# Fitting a minibinder to a GCN5 family acetyltransferase

The binder covers a patch made of the target's N-terminal strand, a neighboring helix and a loop bearing charged side chains. The target is a GCN5 family acetyltransferase from Pseudomonadota, possibly one domain of it, and the binder has 83 residues.

Target sequence: MTIIYSFSDDHIKQVHQLYKSVWWGKERSLEDTQNCIRGSQICIGILDEDNELIGFTRILSDFIYKAIIFDVIVSTSHRGNGIGQQLMSLVKNHDELVKVKHFELYCLPELESFYKNLGFSTDVGGIKLMRCSNR

Starting binder: NDLEITKDKDGNPVVTIRVGDVKYIFTYRNASVVRADNLEDYTKIGDRLYRDKDGNEWILHNFRLPDKDGKIKEVAYFVRKKQ

The two are predicted to dock like this:
């Protein structure tokens, strides 16, 4: 397997196909996919032996206080093979994130146990998520 | 050996690092990349910042890269942005 941190036009197209494989990402355009990648401080891709993208995540960070982990996706054919755990290890061990105080993410309720097993917790000291929807 | 520095088709430095069966690829633009084999030839002038004998300034990249079982290998190299 090969780990990449720079995404070619072909890699971006493959990320777009991964978004289509998840219900929450199906409507994302190729252009928005490209813009999300460009707007993320760190993107991590996992390629199989055929250079096909099988895992992806993107991180927004100030490199000091927080790293927000977005869009952890594993290809359907590789789910259950530890790829999600590998992505999270690559994030936590990333050189540029060594000083980051908190790693944070949003997850669906069915994924809570997966992230808890990786050291994440919902106990954040009483801090509340506040959302104002723009439309 | 475990760390190779090559150039892509556009002349950009590419660092390839092998940790067991896992291959890590880092690409840099408008930059020079060299191995950090002889740290004693550099003067540390800041956090990760080093100066060579010719006065060029380099950023030391020190990565902790897992194999597929999570075993960590530390790898380092220098990157200098071109102006």
């Amino acid at each position: 397997m090969t780990i990449i941190y720079s995404f070619s036009d072909d890699h971006i197209k493959q990320v777009h196909q991964l978004y289509k494989s998840v219900w929450w990402g199906k409507e994302r355009s190729l252009e928005d996919t490209q813009n999300c990648i460009r707007g993320s401080q760190i993107c991590i891709g996992i390629l199989d032996e055929d250079n096909e993208l099988i895992g992806f995540t993107r991180i927004l960070s100030d490199f000091i206080y927080k790293a927000i982990i977005f869009d952890v996706i594993v290809s359907t054919s590789h789910r259950g093979n530890g790829i999600g755990q590998q992505l999270m290890s690559l994030v936590k061990n990333h050189d540029e994130l060594v000083k980051v105080k908190h790693f944070e993410l949003y997850c669906l309720p069915e994924l809570e146990s997966f992230y808890k097993n990786l050291g994440f917790s919902t106990d954040v000291g009483g801090i509340k998520l506040m959302r104002c929807s723009n439309r | 050996n475990d760390l190779e520095i090559t150039k892509d088709k556009d002349g950009n430095p590419v660092v390839t690092i092998r940790v067991g069966d896992v291959k890590y690829i880092f690409t840099y633009r408008n930059a020079s990349v060299v191995r950090a084999d002889n740290l004693e030839d550099y003067t540390k002038i800041g956090d990760r910042l080093y100066r060579d004998k010719d006065g060029n300034e380099w950023i030391l990249h020190n990565f902790r890269l897992p194999d597929k079982d999570g075993k960590i290998k530390e790898v380092a190299y220098f990157v200098r942005k071109k102006q």

All structures and binding effects here are computed predictions, not laboratory measurements. Each mutant is built on the running best and compared with it.

## H61R

Problem: H61, on binder strand 6, only grazes target D95. What does arginine do here?

Solution: The calculation favors H61R, which becomes the running best. R61 lies against target D95 and E96 and forms salt bridges with both. Its length and positive charge probably suit this acidic loop.

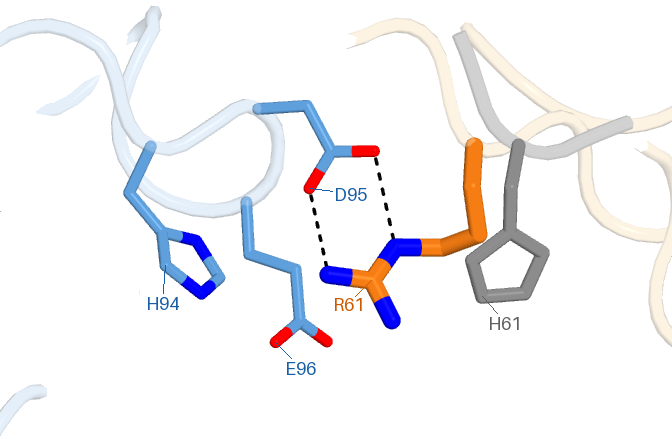
H61R beside target H94, D95 and E96, with the old side chain gray, the new one orange and target residues blue. Only one of the repeated predictions is pictured each time, with dashes for its possible hydrogen bonds; a bond that most other predictions lack is treated as absent in the text.

## R64L

Problem: R64, also on binder strand 6, brushes target N93. How does leucine compare?

Solution: This swap is disfavored. L64 makes equally little contact with N93, so the contacts do not explain the result.

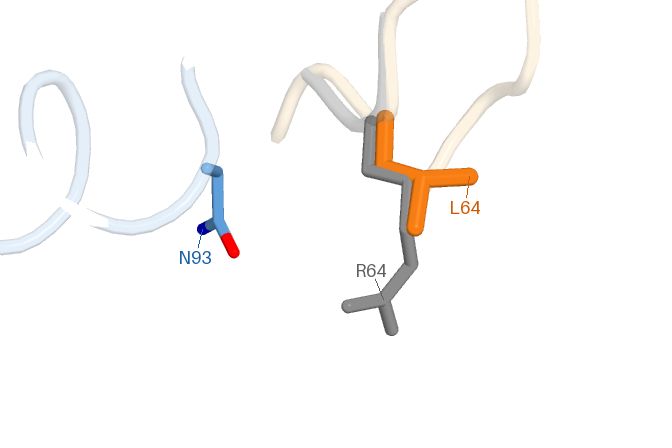
R64L beside target N93.

## N62R

Problem: Binder N62 has a backbone hydrogen bond to target D95. What happens with arginine?

Solution: The calculation disfavors it. R62 keeps the bond but gains no salt bridge. Neighboring side chains in a strand point opposite ways, so this charge may face away from the acidic loop.

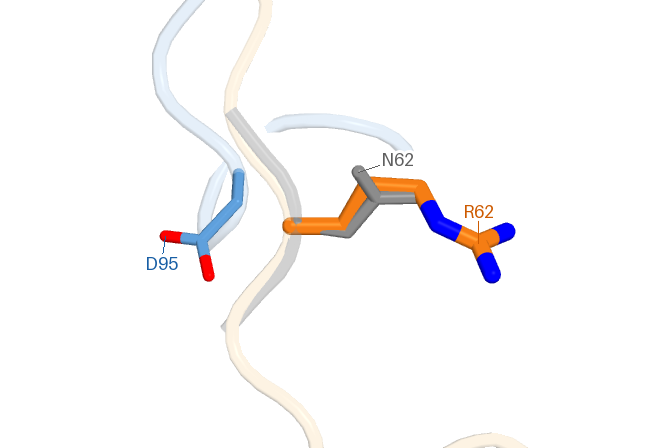
N62R beside target D95.

## K23Q

Problem: K23, on binder strand 3, pairs its backbone with target M1 and I3 and rests against T2. What follows from glutamine?

Solution: The mutant is disfavored. Q23 keeps those contacts, but binder V22 loses its packing against target I3, perhaps through a small shift of the strand.

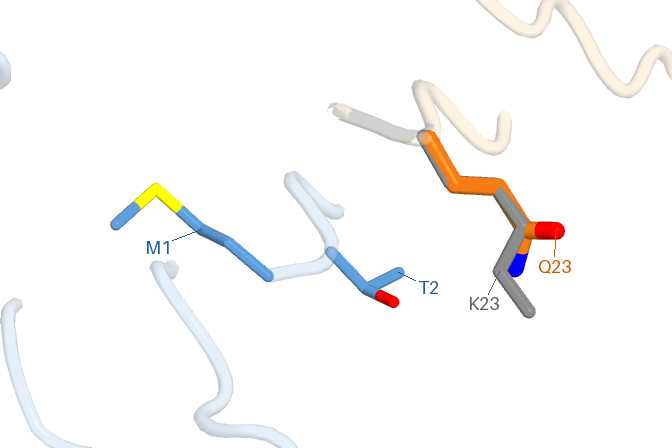
K23Q with target M1 and T2.

## R48A

Problem: R48, in a binder loop, forms a salt bridge with target D95 and touches E96. What if it becomes alanine?

Solution: Alanine is disfavored by the calculation. It has no lasting target contact, although binder V22 now meets target M1. Losing a positive partner for the acidic loop is the likely cost.

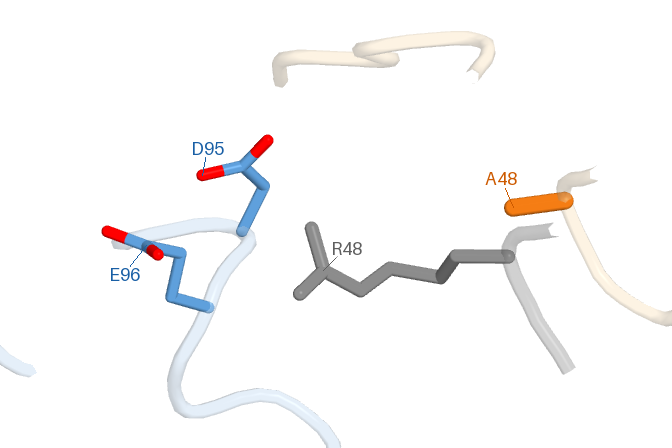
R48A with target D95 and E96.

## Y24T

Problem: Y24, on binder strand 3, lies against target I3 and L90. How does threonine fare?

Solution: The calculation disfavors this swap. T24 touches target I3 and Y5 but not L90. Binder V22 gains contact with target M1, while binder R61 loses its salt bridge to target E96. A small polar side chain may cover this hydrophobic patch poorly.

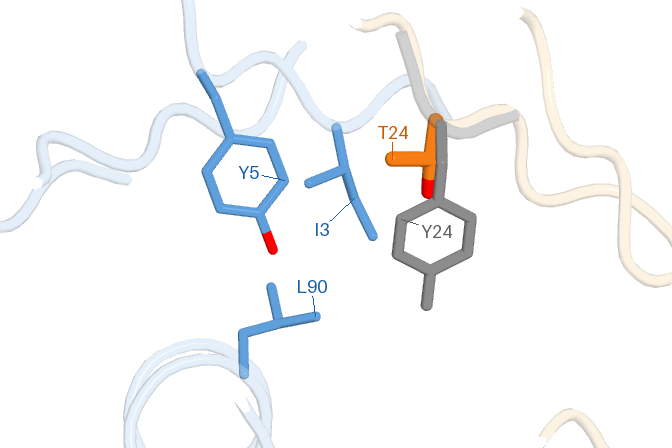
Y24T with target I3, Y5 and L90.

## D21I+Y24R

Problem: Binder loop residue D21 skims target M1, while binder Y24 covers target I3 and L90. What do isoleucine and arginine do together?

Solution: The pair is strongly disfavored. The binder cannot be placed reliably on the target, so no new contacts can be described. A charge on the hydrophobic patch is a plausible cause, but neither swap is tested alone.

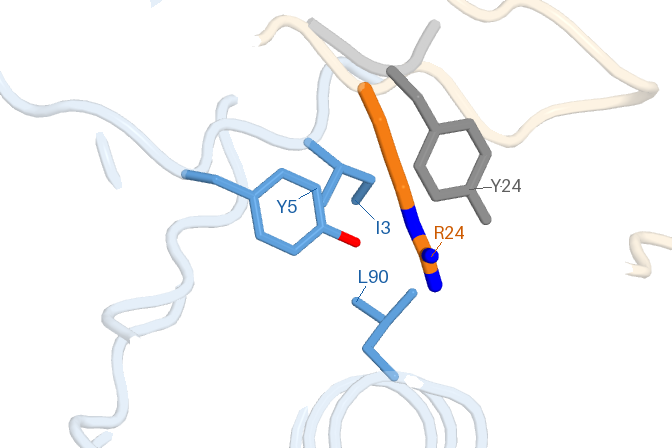
Y24R, laid onto the earlier design's pose, with target I3, Y5 and L90.

## Y24V

Problem: Binder Y24 still rests on target I3 and L90. What about valine?

Solution: The calculation has no clear preference, and tyrosine stays. V24 touches target I3 and Y5. Binder R61 loses its bridge to target E96, and binder F63 its packing against target D95. Threonine has a similar shape and the same partners, so valine's nonpolar character may explain why it is better tolerated.

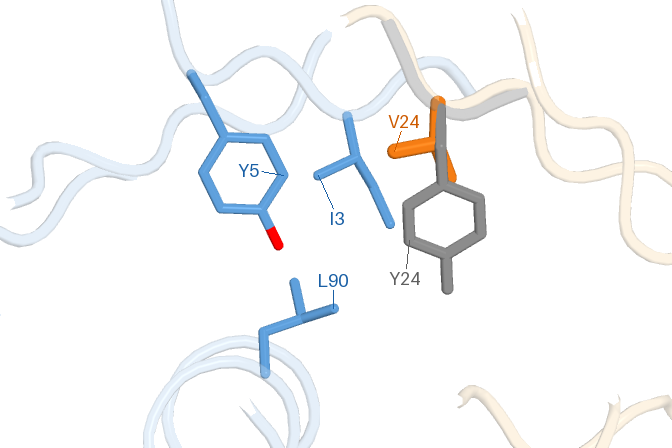
Y24V with target I3, Y5 and L90.

## R61Q

Problem: Binder R61 has packing contacts and salt bridges with target D95 and E96. What changes with glutamine?

Solution: The calculation strongly disfavors it. Q61 holds no steady contact. Binder D47 loses its salt bridge to target K99, and binder N62 its bond to target D95, though binder V22 gains target M1. Arginine appears to anchor this whole side of the interface.

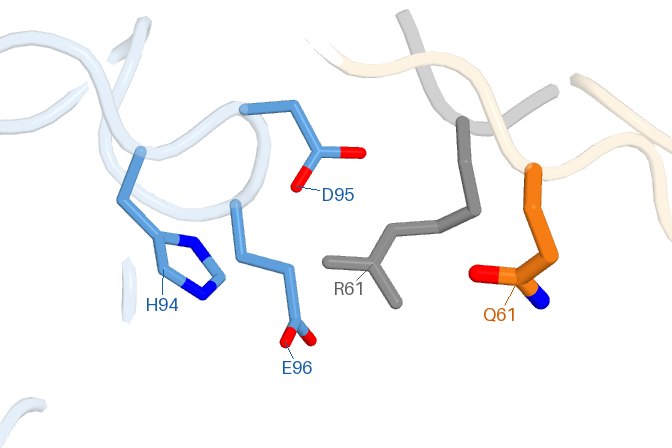
R61Q with target H94, D95 and E96.

## I25Y

Problem: I25, on binder strand 3, leans on target T2 and pairs its backbone with I3. How does tyrosine compare?

Solution: Tyrosine is strongly disfavored. The backbone pairing survives, but the side chain trades target T2 for I4, and binder T27 gains a hydrogen bond to target S6. Despite these new contacts, the bulky ring may fit the paired strands poorly.

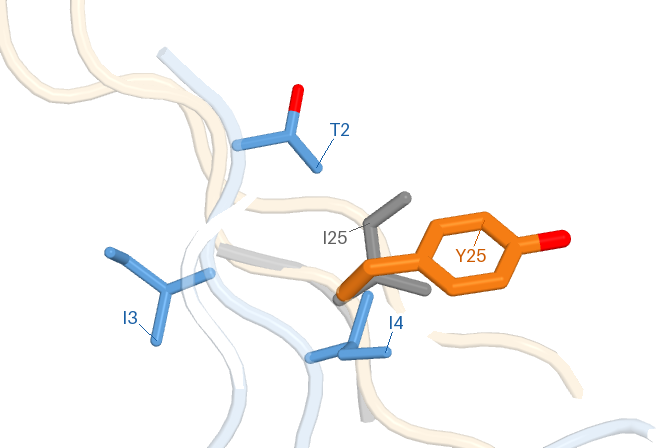
I25Y with target T2, I3 and I4.

## F26L

Problem: Binder F26, next along strand 3, sits against target Y5. What does leucine do?

Solution: It is neither favored nor disfavored, so phenylalanine remains. L26 still meets Y5, which may be enough here. Binder Y24 loses target L90, and the salt bridges from binder R48 to target D95 and binder R61 to target E96 disappear, without an evident net cost.

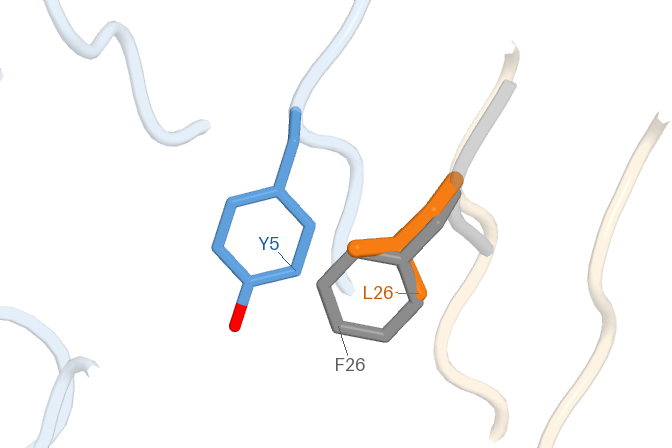
F26L beside target Y5.

## Y24H+T27N

Problem: On binder strand 3, Y24 contacts target I3 and L90, and T27 hardly reaches target S6. What comes of histidine and asparagine?

Solution: The pair is favored by the calculation and joins H61R in the running best. H24 nestles against target I3 and Y5 and hydrogen-bonds to Y5, while N27 settles against S6. Binder R61 loses its bridge to target E96. A closer polar fit around Y5 and S6 may be responsible, but neither swap can be credited alone.

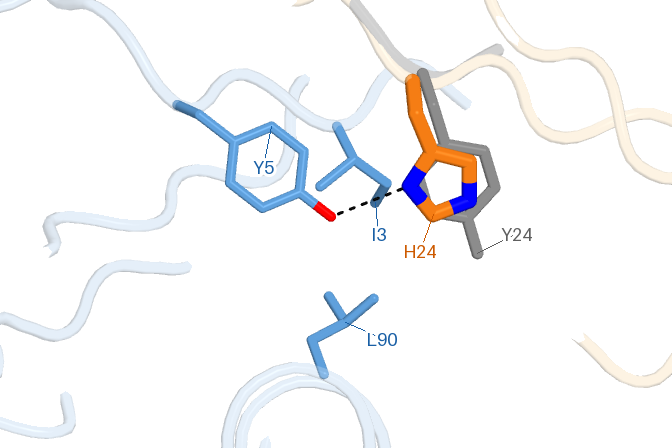
Y24H with target I3, Y5 and L90.

## F63H

Problem: F63, on binder strand 6, presses against target D95. What if this ring becomes histidine?

Solution: The calculation favors the swap, and it is carried forward. H63 only grazes D95. Binder R64 now packs against target N93, while binder R61 stops packing against D95 but keeps that salt bridge. A smaller, polar ring may suit the acidic surroundings, though the contacts give no clear explanation.

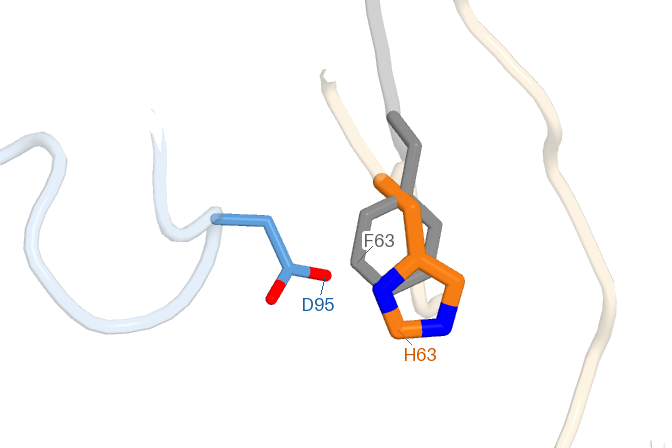
F63H beside target D95.

## N27V+N62Q

Problem: Binder N27 rests on target S6, and binder N62 has its backbone bond to target D95. How do valine and glutamine fare?

Solution: Together they are disfavored. V27 still meets S6, but Q62 loses the bond and scarcely contacts D95. Binder R61 and R64 stop packing against target E96 and N93, respectively. Strand 6 may have loosened, though the two swaps cannot be separated.

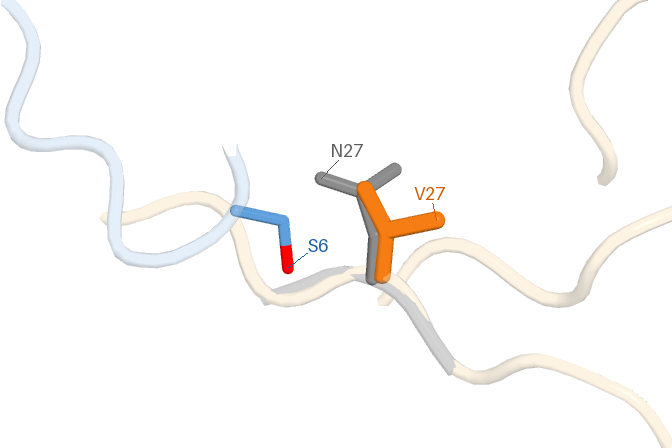
N27V beside target S6.

## R61K+I72W

Problem: Binder R61 bridges to target D95 and lies against E96, while I72, on binder strand 7, brushes target N93. What do lysine and tryptophan bring?

Solution: The calculation disfavors this mutant. W72 packs against N93, but K61 only skims the acidic pair. Binder H24 and R64 lose their packing against target Y5 and N93, respectively. Lysine may be a poor substitute for arginine's broad guanidinium group, but tryptophan could also contribute.

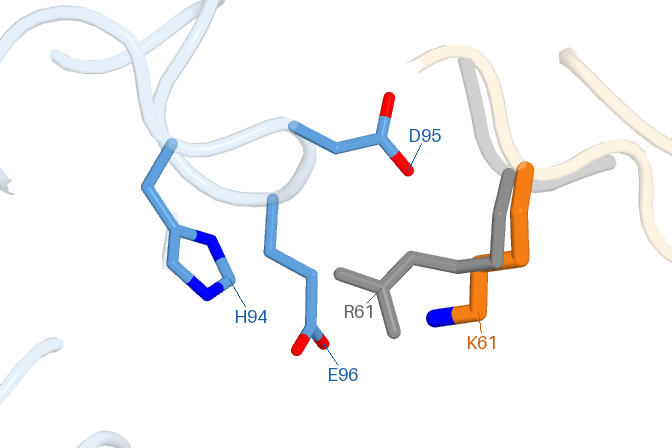
R61K with target H94, D95 and E96.

## K23V+F26R

Problem: Binder K23 pairs with target M1 and I3 and touches T2, while binder F26 meets target Y5. What happens with valine and arginine?

Solution: The combination is disfavored. V23 keeps the backbone pairing but loses T2. R26 retains Y5 and adds a hydrogen bond to target H94, while binder R64 loses its packing against target N93. The lost packing may outweigh the new bond, with each swap's share unknown.

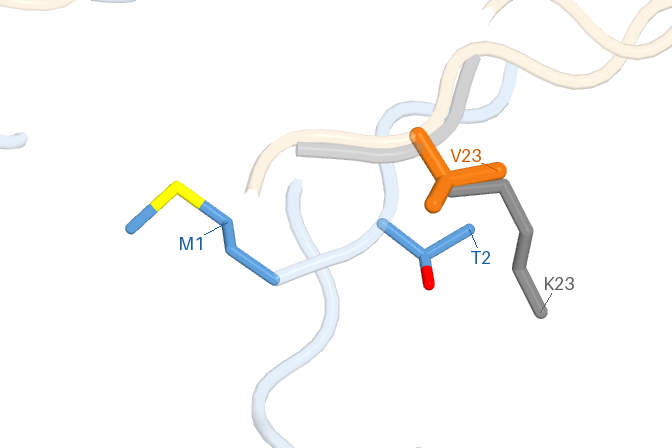
K23V with target M1 and T2.

## Y24H+T27N+H61R+F63H

The best design overall carries these four swaps. The calculation strongly favors it over the start and predicts its interface with confidence.

Final binder: NDLEITKDKDGNPVVTIRVGDVKHIFNYRNASVVRADNLEDYTKIGDRLYRDKDGNEWILRNHRLPDKDGKIKEVAYFVRKKQ

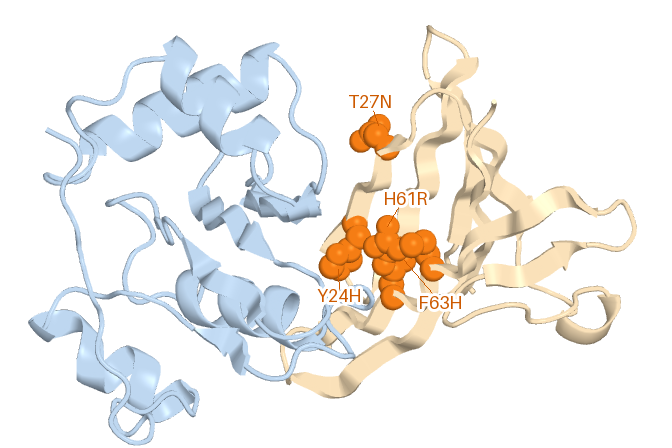
The final complex, with the target pale blue, the binder pale orange and side chains that differ from the start as orange spheres.

Along the target's N-terminal strand, the predictions favor backbone pairing through binder K23 and I25, with both residues resting against target T2. Binder V22 and F26 supply nonpolar contacts to target I3 and Y5, and leucine also serves at 26. Binder position 24 accepts tyrosine or valine, while histidine there together with asparagine at 27 is preferred.

At the target's charged loop, the predictions favor arginines at binder positions 61 and 48, facing target D95 and E96, with histidine at binder position 63. Binder N62 keeps a backbone bond to target D95, binder D47 pairs with target K99, and binder R64 and P66 lie against the target helix at N93 and S89.

The predictions argue most strongly against glutamine at binder position 61, tyrosine at 25 and the D21I+Y24R pair. They also disfavor K23Q, Y24T, R48A, N62R and R64L. Added positive charge appears useful where it can reach the target's acidic side chains, and a new contact does not necessarily repay the loss of an existing one.